The target is a DsrE family protein from Pseudomonadota, and the binder is an antibody Fv. The site is a largely helical surface with adjoining loops, where acidic side chains lie among hydrophobic ones.

Target sequence: MLLITVSRPRSESVLRNLLGACRRKSCDVSVFFTGRGVQLLEDNEVLHALGDIKEAVACADSWKASYQFDCPVTSGSQTDHSRLIGEAQHVVSL

Starting Fv: VH: QVQLVQSGAEVKKPGSSVKVSCKASGYTSSRAFISWVRQAPGQGLEWIGGILVGRDSTNYNAKFQGRVTITVDKSTTTAYMELSSLRSEDTAVYFCAREDFSDGGDLDVVWGQGTTVTVSS VL: DIQMTQSPSSLSASVGDRVTITCKASQSISDSLAWYQQKPGKAPKFLIYAASSRASGVPDRFSGSGSGTDFTLTISSLQPEDFATYFCQQYKFPPLTFGQGTKLEIK

The two are predicted to dock like this:
Amino acid sequence: MLLITVSRPRSESVLRNLLGACRRKSCDVSVFFTGRGVQLLEDNEVLHALGDIKEAVACADSWKASYQFDCPVTSGSQTDHSRLIGEAQHVVSL
Amino acid sequence: QVQLVQSGAEVKKPGSSVKVSCKASGYTSSRAFISWVRQAPGQGLEWIGGILVGRDSTNYNAKFQGRVTITVDKSTTTAYMELSSLRSEDTAVYFCAREDFSDGGDLDVVWGQGTTVTVSS
Amino acid sequence: DIQMTQSPSSLSASVGDRVTITCKASQSISDSLAWYQQKPGKAPKFLIYAASSRASGVPDRFSGSGSGTDFTLTISSLQPEDFATYFCQQYKFPPLTFGQGTKLEIK
């Protein structure tokens, strides 16, 4: 399983490209959004790209710091991030 | 080829609710987004919200926040839009649309036939 | 919310004419712009995506251009079936928003 951790803004294209590559290779992938990385969840094409991955989680505190509406993916915490790191064979940071 | 078939026309009183269905025939990918769009008589198109089929995650236009609920039943490939506390200005044709992106960024959009909702005393 | 402003609101044209419709976004949407055609009593028909890519089955006389905030739909030689209302739509950022429409009428 590949874990992609997104902690910075402006990575929409890179994330979509990575998810596309994983899909073409039938690679299990999960994504964790934290910090300003939650801003990628504003992008409609990112939301579409997340529809068929194993797990997508956003840090609840990071989401609530920026937005008042419901998080479009599973709301979680650093406990979820640590679990996903423990499950991953590879970790990529964006 | 995906086709979207919506439930029939509804006549409602102010203060009531309406639930419109949108059934997909054929395959709908988990990356598809089912949007709901309405059009009042003689007016333009207004996006209400939608649901990402694979995650059941919803996104609503703030104008409708608190009055709309969008769901999907994957076993029947049917999306639903429920709008509560109806007012006369909610009189419109309500459309569903399936929006799907390929890995290459190609967009494909298919529309339902529309459902007329009339709200009158 | 991103506002989409179309020009003109309506126009009259004859079969064979070249028609240009413009759409302006209140902030950059890159090329995440679609065009739709709608006839009375019908659902919108998907014409253009990614500002310039034709949807399947759309005739070559329909073309789109632009990026950022300024976009154009061109019909190079109008046919009788092209008289309809045309809408642009941005799909970069929810809420997804439509232009107010351009009604193309027969002269």

Binder residues carry the prefix H: (heavy chain) or L: (light chain), and target residues carry none. Numbering is sequential along each chain and follows no antibody scheme. All structures and binding effects described here are computed, not measured. The starting Fv serves as the current lead until a variant improves on it.

## Step 1: H:Gly54His/H:Arg55Thr

In CDR-H2, H:Gly54 grazes Gly51, while H:Arg55 rests against Gly51 and hydrogen-bonds to the backbone of Leu50 and Ile53. The H:Gly54His/H:Arg55Thr variant is predicted to be a weaker binder than the current lead. It cannot be placed reliably on the target, and the cost could come from losing either glycine's flexibility or arginine's reach.

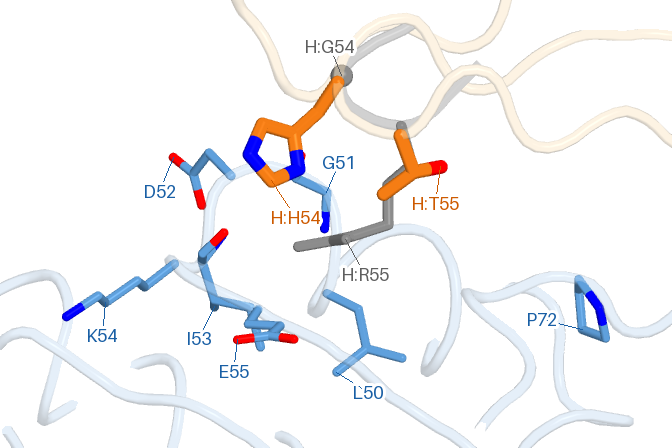
H:Gly54His/H:Arg55Thr near Leu50, Gly51 and Ile53, with old side chains in gray, new ones in orange and target residues in blue. Only one of the repeated predictions is pictured each time, with dashes for its possible hydrogen bonds; the text counts only contacts that most of the models share.

## Step 2: H:Leu52Thr/H:Arg55Tyr

This step replaces H:Leu52 and H:Arg55, which both lie against Gly51. Per the model, the pair probably impairs recognition of the target severely. No dependable structure emerges, but a shorter polar residue and a bulky ring may fit poorly over the backbone around Gly51.

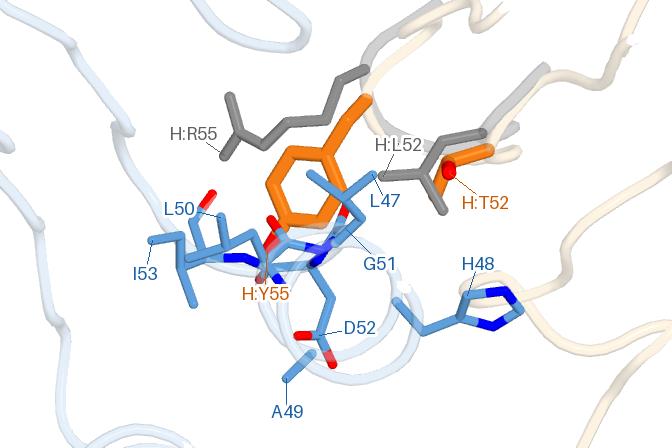
H:Leu52Thr/H:Arg55Tyr overlaid on the lead's pose, beside Leu50, Gly51 and Ile53.

## Step 3: H:Phe101Lys/L:Tyr91Asn

H:Phe101 in CDR-H3 covers Glu45 and His48, and L:Tyr91 in CDR-L3 makes a backbone hydrogen bond to Asn44. Predicted affinity for the double variant drops sharply. Its contacts are uncertain, but any attraction between lysine and Glu45 apparently fails to make up for removing two aromatic rings.

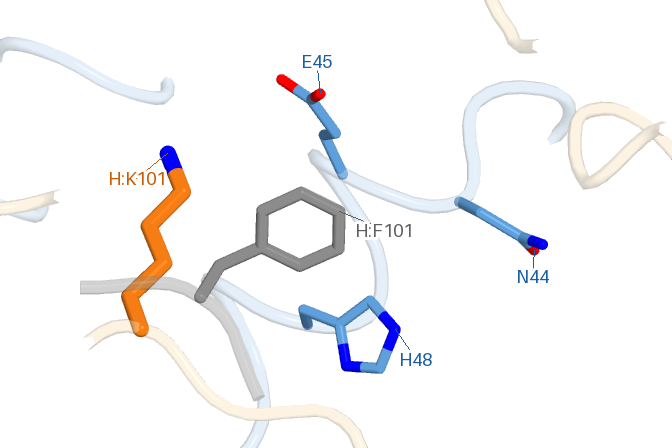
H:Phe101Lys with Asn44, Glu45 and His48.

## Step 4: H:Phe33Leu/H:Arg55Tyr

H:Phe33 in CDR-H1 sits against His48, and H:Arg55 bonds to the target backbone on either side of Gly51. Given these swaps, the variant is expected to fall far short of the current lead. Tyrosine at H:55 is shared with step 2, which makes it a suspect, although neither step isolates it or gives a trustworthy pose.

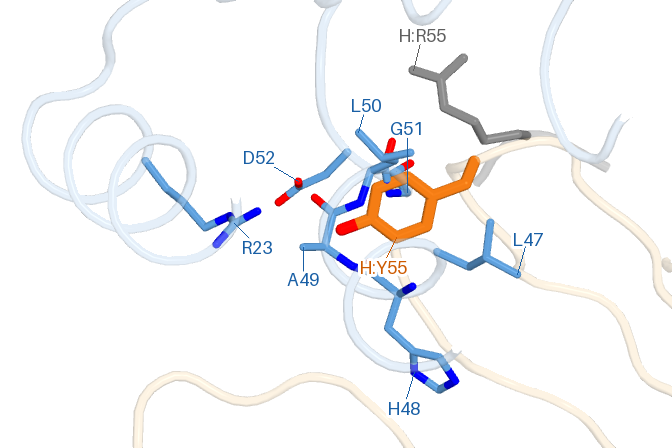
H:Arg55Tyr superimposed on the lead's pose, near Leu50, Gly51 and Asp52.

## Step 5: H:Phe101Val

A single swap exchanges the ring lying over Glu45 and His48 for a small branched side chain. In the calculation, H:Phe101Val hurts binding badly. The new geometry is unresolved, but hydrophobicity alone seems insufficient here, perhaps because valine cannot span both target residues.

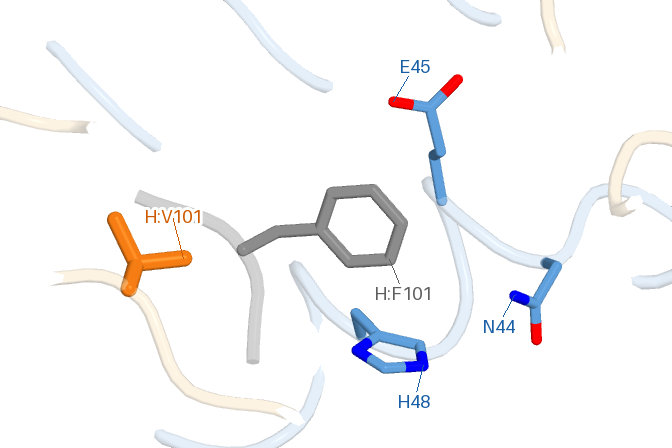
H:Phe101Val set on the lead's pose, facing Glu45 and His48.

## Step 6: H:Phe101Trp

The same phenylalanine, in contact with Glu45 and His48, now becomes a larger aromatic residue. H:Phe101Trp yields a looser binder in the model, though the loss is smaller than with valine. No pose is secure, yet the comparison suggests that this spot prefers a flat ring of about phenylalanine's size.

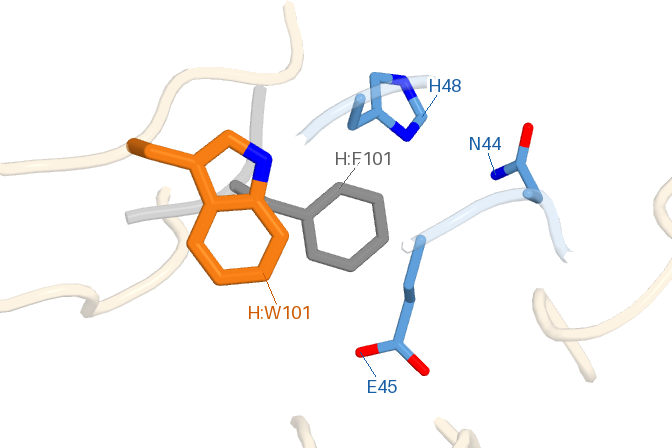
H:Phe101Trp beside Asn44, Glu45 and His48.

## Step 7: L:Tyr91Ser/L:Lys92His

Both original CDR-L3 residues make backbone hydrogen bonds with Asn44, and L:Lys92 also forms a salt bridge with Asp43. The variant is computed to be a much weaker binder than the current lead. Its placement is unclear. A mostly neutral histidine would be a poor partner for Asp43, and serine may support the loop less well than tyrosine.

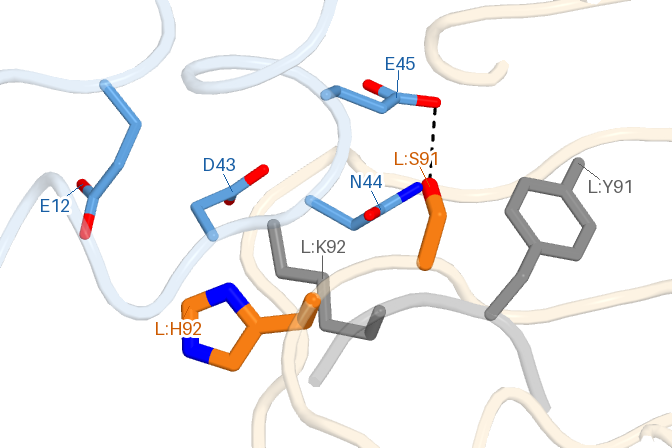
L:Tyr91Ser/L:Lys92His with Asp43, Asn44 and Glu45.

## Step 8: H:Ser57Pro

H:Ser57 in CDR-H2 hydrogen-bonds to the backbone of Pro72. According to the model, H:Ser57Pro probably impairs recognition of the target. Proline cannot donate that bond and also constrains the loop, but without a reliable structure either explanation is tentative.

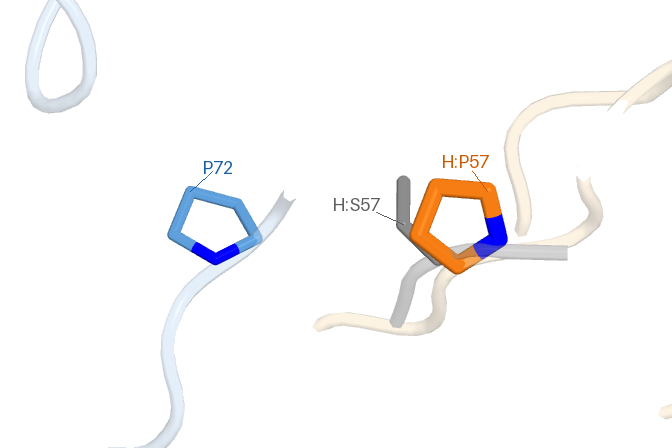
H:Ser57Pro next to Pro72.

## Step 9: H:Arg31Asn/L:Leu96Ile

H:Arg31 in CDR-H1 forms a salt bridge with Asp52 and a backbone hydrogen bond to His48, and it touches Gly51 and the like-charged Arg23. L:Leu96 in CDR-L3 only brushes Asn44. Predicted affinity falls steeply with the two swaps. The new contacts are unknown, but losing the Asp52 pairing plausibly outweighs any relief of repulsion from Arg23, and the light-chain swap may contribute.

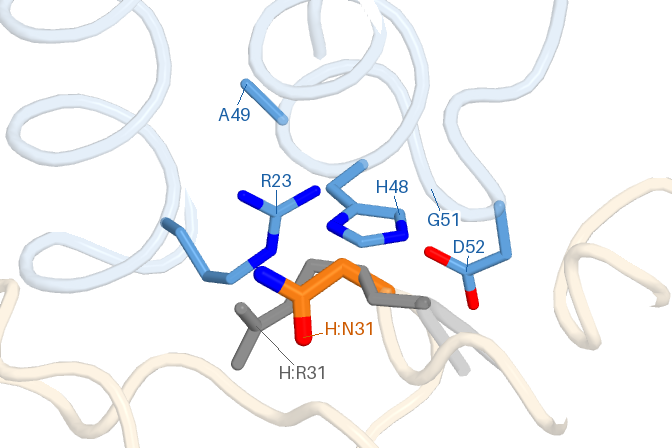
H:Arg31Asn among Arg23, His48, Gly51 and Asp52.

## Step 10: H:Ser30Tyr/L:Lys92His

H:Ser30 in CDR-H1 has marginal contact with Gly51 and Asp52, while L:Lys92 pairs with Asp43. With both replaced, the variant is expected to trail the current lead by a wide margin. It has no well-defined pose. As in step 7, a lost salt bridge is a possible cause, though tyrosine could also crowd the target.

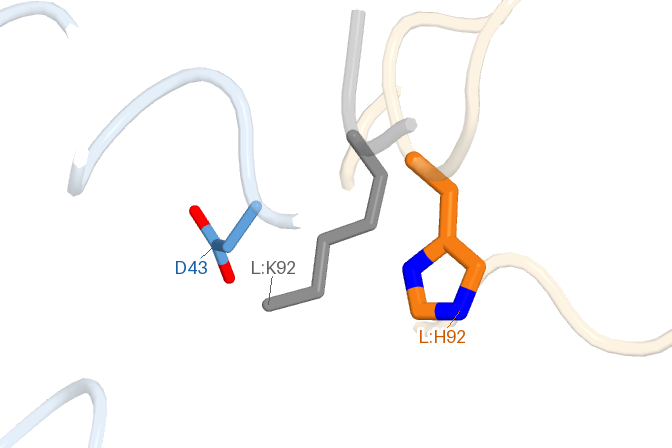
L:Lys92His overlaid on the lead's pose, opposite Asp43.

## Step 11: H:Glu99Asp/L:Lys92Arg

Both swaps conserve charge, one at H:Glu99 in CDR-H3, which skims His48, and the other at the lysine paired with Asp43. Evaluated computationally, they hurt binding greatly. No credible complex is available to explain this, but side-chain length or shape appears to matter at one or both positions.

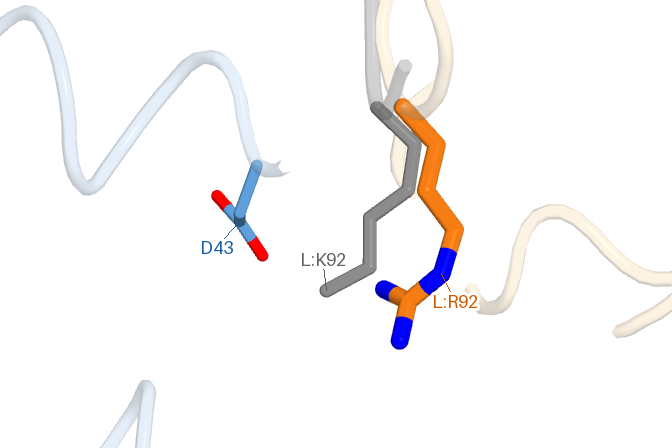
L:Lys92Arg placed on the lead's pose, with Asp43.

## Step 12: H:Glu99Asp/L:Ser32Ile

H:Glu99 lies at the fringe of His48, and L:Ser32 in CDR-L1 hydrogen-bonds to Glu45. Applied together, the swaps yield a far looser predicted binder, whose orientation is uncertain. Isoleucine would put nonpolar bulk beside an acid, but H:Glu99Asp is common to this step and the last and could be responsible in both.

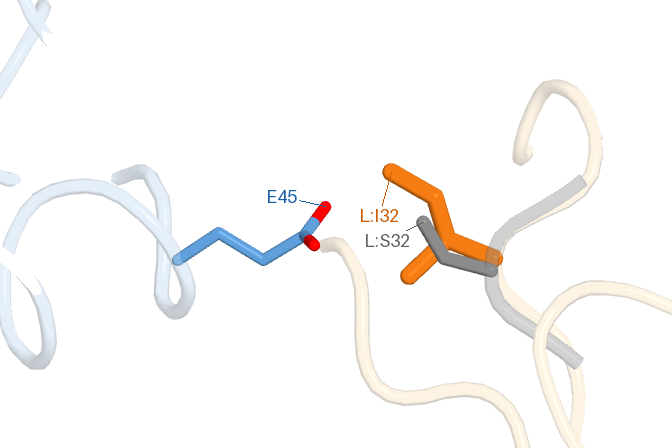
L:Ser32Ile superimposed on the lead's pose, beside Glu45.

## Step 13: H:Leu52Asp

H:Leu52 presents a nonpolar surface to Gly51. The H:Leu52Asp variant is predicted to bind far more weakly than the current lead. Its contacts cannot be assigned, but burying a carboxylate against uncharged surface is likely to be costly. A need for hydrophobic bulk would also fit the threonine result in step 2.

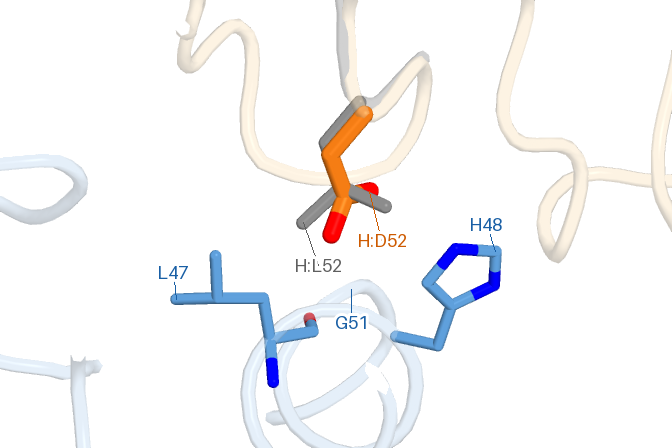
H:Leu52Asp set on the lead's pose, near Leu47, His48 and Gly51.

## Step 14: L:Pro94Ile

L:Pro94 in CDR-L3 rests against Asn44. Per the model, L:Pro94Ile probably enhances recognition of the target substantially, and the variant becomes the current lead.

The isoleucine makes only glancing contact with Glu42, Asn44 and Leu47. Elsewhere, H:Arg55 trades its hydrogen bond to Leu50 for packing there and gains bonds to Thr74 and the Ala56 backbone, while L:Ser32 loses its bond to Glu45. The local contacts do not explain so large a gain. Removing proline's constraint may let the loop, and with it the Fv, settle differently.

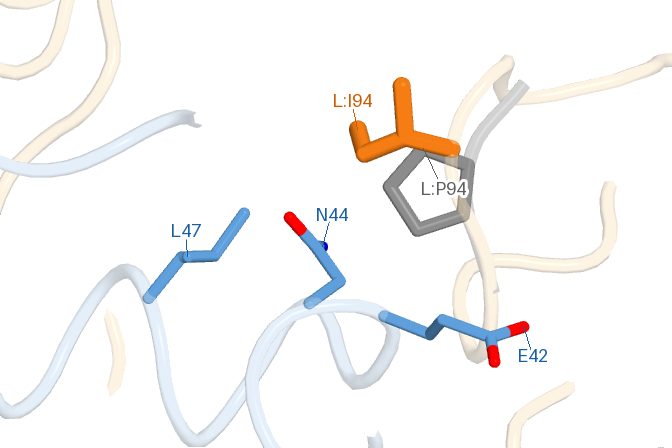
L:Pro94Ile with Glu42, Asn44 and Leu47.

## Step 15: H:Arg55Leu/L:Pro95His

In the current lead, H:Arg55 contacts Leu50, Gly51 and Ala56 and hydrogen-bonds to Thr74 and the backbone of Ile53 and Ala56. L:Pro95 in CDR-L3 has no consistent target contact. Predicted affinity rises sharply, and both swaps are carried forward.

H:Leu55 lies against Leu50, and L:His95 reaches Phe69. H:Leu52 gains contact with Leu47, and L:Ile94 now sits firmly against Glu42 and Asn44. Arginine's hydrogen bonds are thus dispensable in this combination, perhaps because broader packing compensates, but neither swap can be credited separately.

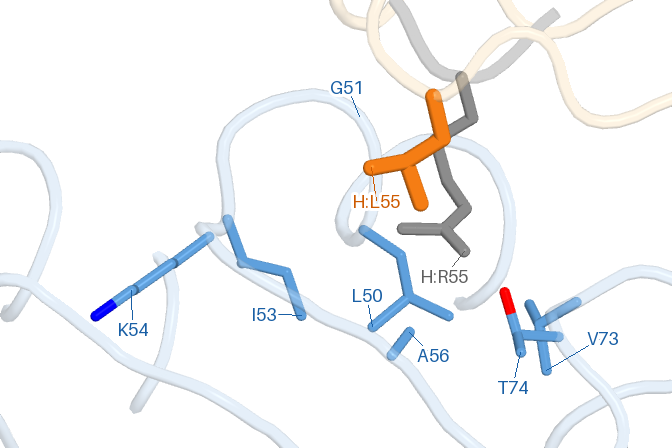
H:Arg55Leu near Leu50, Gly51, Ile53, Ala56 and Thr74.

## Step 16: H:Thr28Ile/H:Phe33Ile

In CDR-H1, H:Thr28 makes no lasting contact with the target, whereas H:Phe33 now lies against both Leu47 and His48. Given the two swaps, the variant is expected to surpass the current lead, and it takes over that role.

H:Ile33 keeps both contacts, H:Ile28 remains unengaged, and H:Leu52 adds contact with Leu50. A smaller residue at H:33 may let CDR-H2 fit closer to the helix, although an indirect effect of H:Ile28 cannot be excluded.

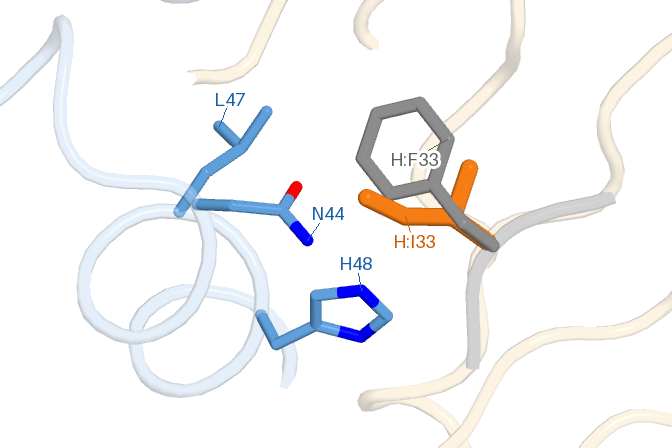
H:Phe33Ile facing Asn44, Leu47 and His48.

## Step 17: H:Ser57Lys/H:Asp103Phe

H:Ser57 now only grazes Pro72 and Val73, and H:Asp103 in CDR-H3 forms a salt bridge with Arg23. In the calculation, the swaps neither help nor hurt binding appreciably, so the current lead is retained.

H:Lys57 lies along Pro72 and Val73, and H:Phe103 rests on Arg23. The added packing may offset the lost salt bridge, or both positions may matter little.

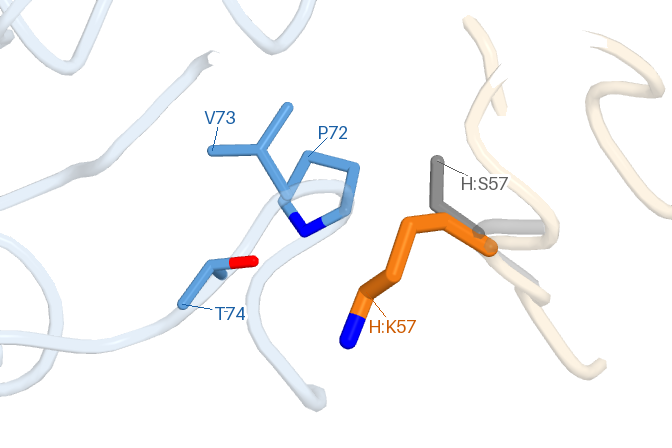
H:Ser57Lys beside Pro72, Val73 and Thr74.

## The resulting design and the target's preferences

The best design is the step 16 variant, H:Thr28Ile/H:Phe33Ile/H:Arg55Leu/L:Pro94Ile/L:Pro95His. It is predicted to bind far better than the starting Fv, and its interface is modelled with confidence.

Final Fv: VH: QVQLVQSGAEVKKPGSSVKVSCKASGYISSRAIISWVRQAPGQGLEWIGGILVGLDSTNYNAKFQGRVTITVDKSTTTAYMELSSLRSEDTAVYFCAREDFSDGGDLDVVWGQGTTVTVSS VL: DIQMTQSPSSLSASVGDRVTITCKASQSISDSLAWYQQKPGKAPKFLIYAASSRASGVPDRFSGSGSGTDFTLTISSLQPEDFATYFCQQYKFIHLTFGQGTKLEIK

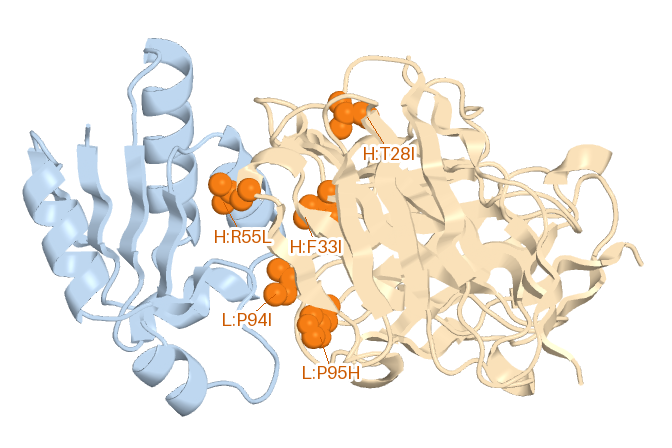
The whole final complex, with the target in pale blue, the binder in pale orange and side chains that differ from the start as orange spheres.

The predictions favor a hydrophobic cover over the helical stretch from Glu45 to Gly51. Aliphatic side chains at H:33, H:52 and H:55 together meet Leu47, His48, Leu50 and Gly51, while H:101 does best with phenylalanine over Glu45 and His48.

Polar contacts flank this cover. H:Arg31 and H:Ser30 engage Asp52, L:Lys92 pairs with Asp43, and L:Tyr91 and L:Lys92 hold Asn44 through backbone hydrogen bonds. The framework residue H:Gln65 bonds to Asp70, though its importance is untested, and the salt bridge from H:Asp103 to Arg23 appears replaceable.

In CDR-L3, the predictions favor isoleucine over proline at L:94, the only gain traced to a single swap. In the final model it joins L:Phe93 on Glu42, bonds to that residue backbone to backbone, and contacts Asn44, Leu47 and Pro72. Histidine at L:95 extends the interface to Phe69.

The clearest things to avoid, according to the predictions, are aspartate at H:52, valine or tryptophan at H:101, and proline at H:57. Paired swaps argue less directly against tyrosine at H:55, shortening H:Glu99, and replacing H:Arg31 or L:Lys92, in the latter case even with arginine.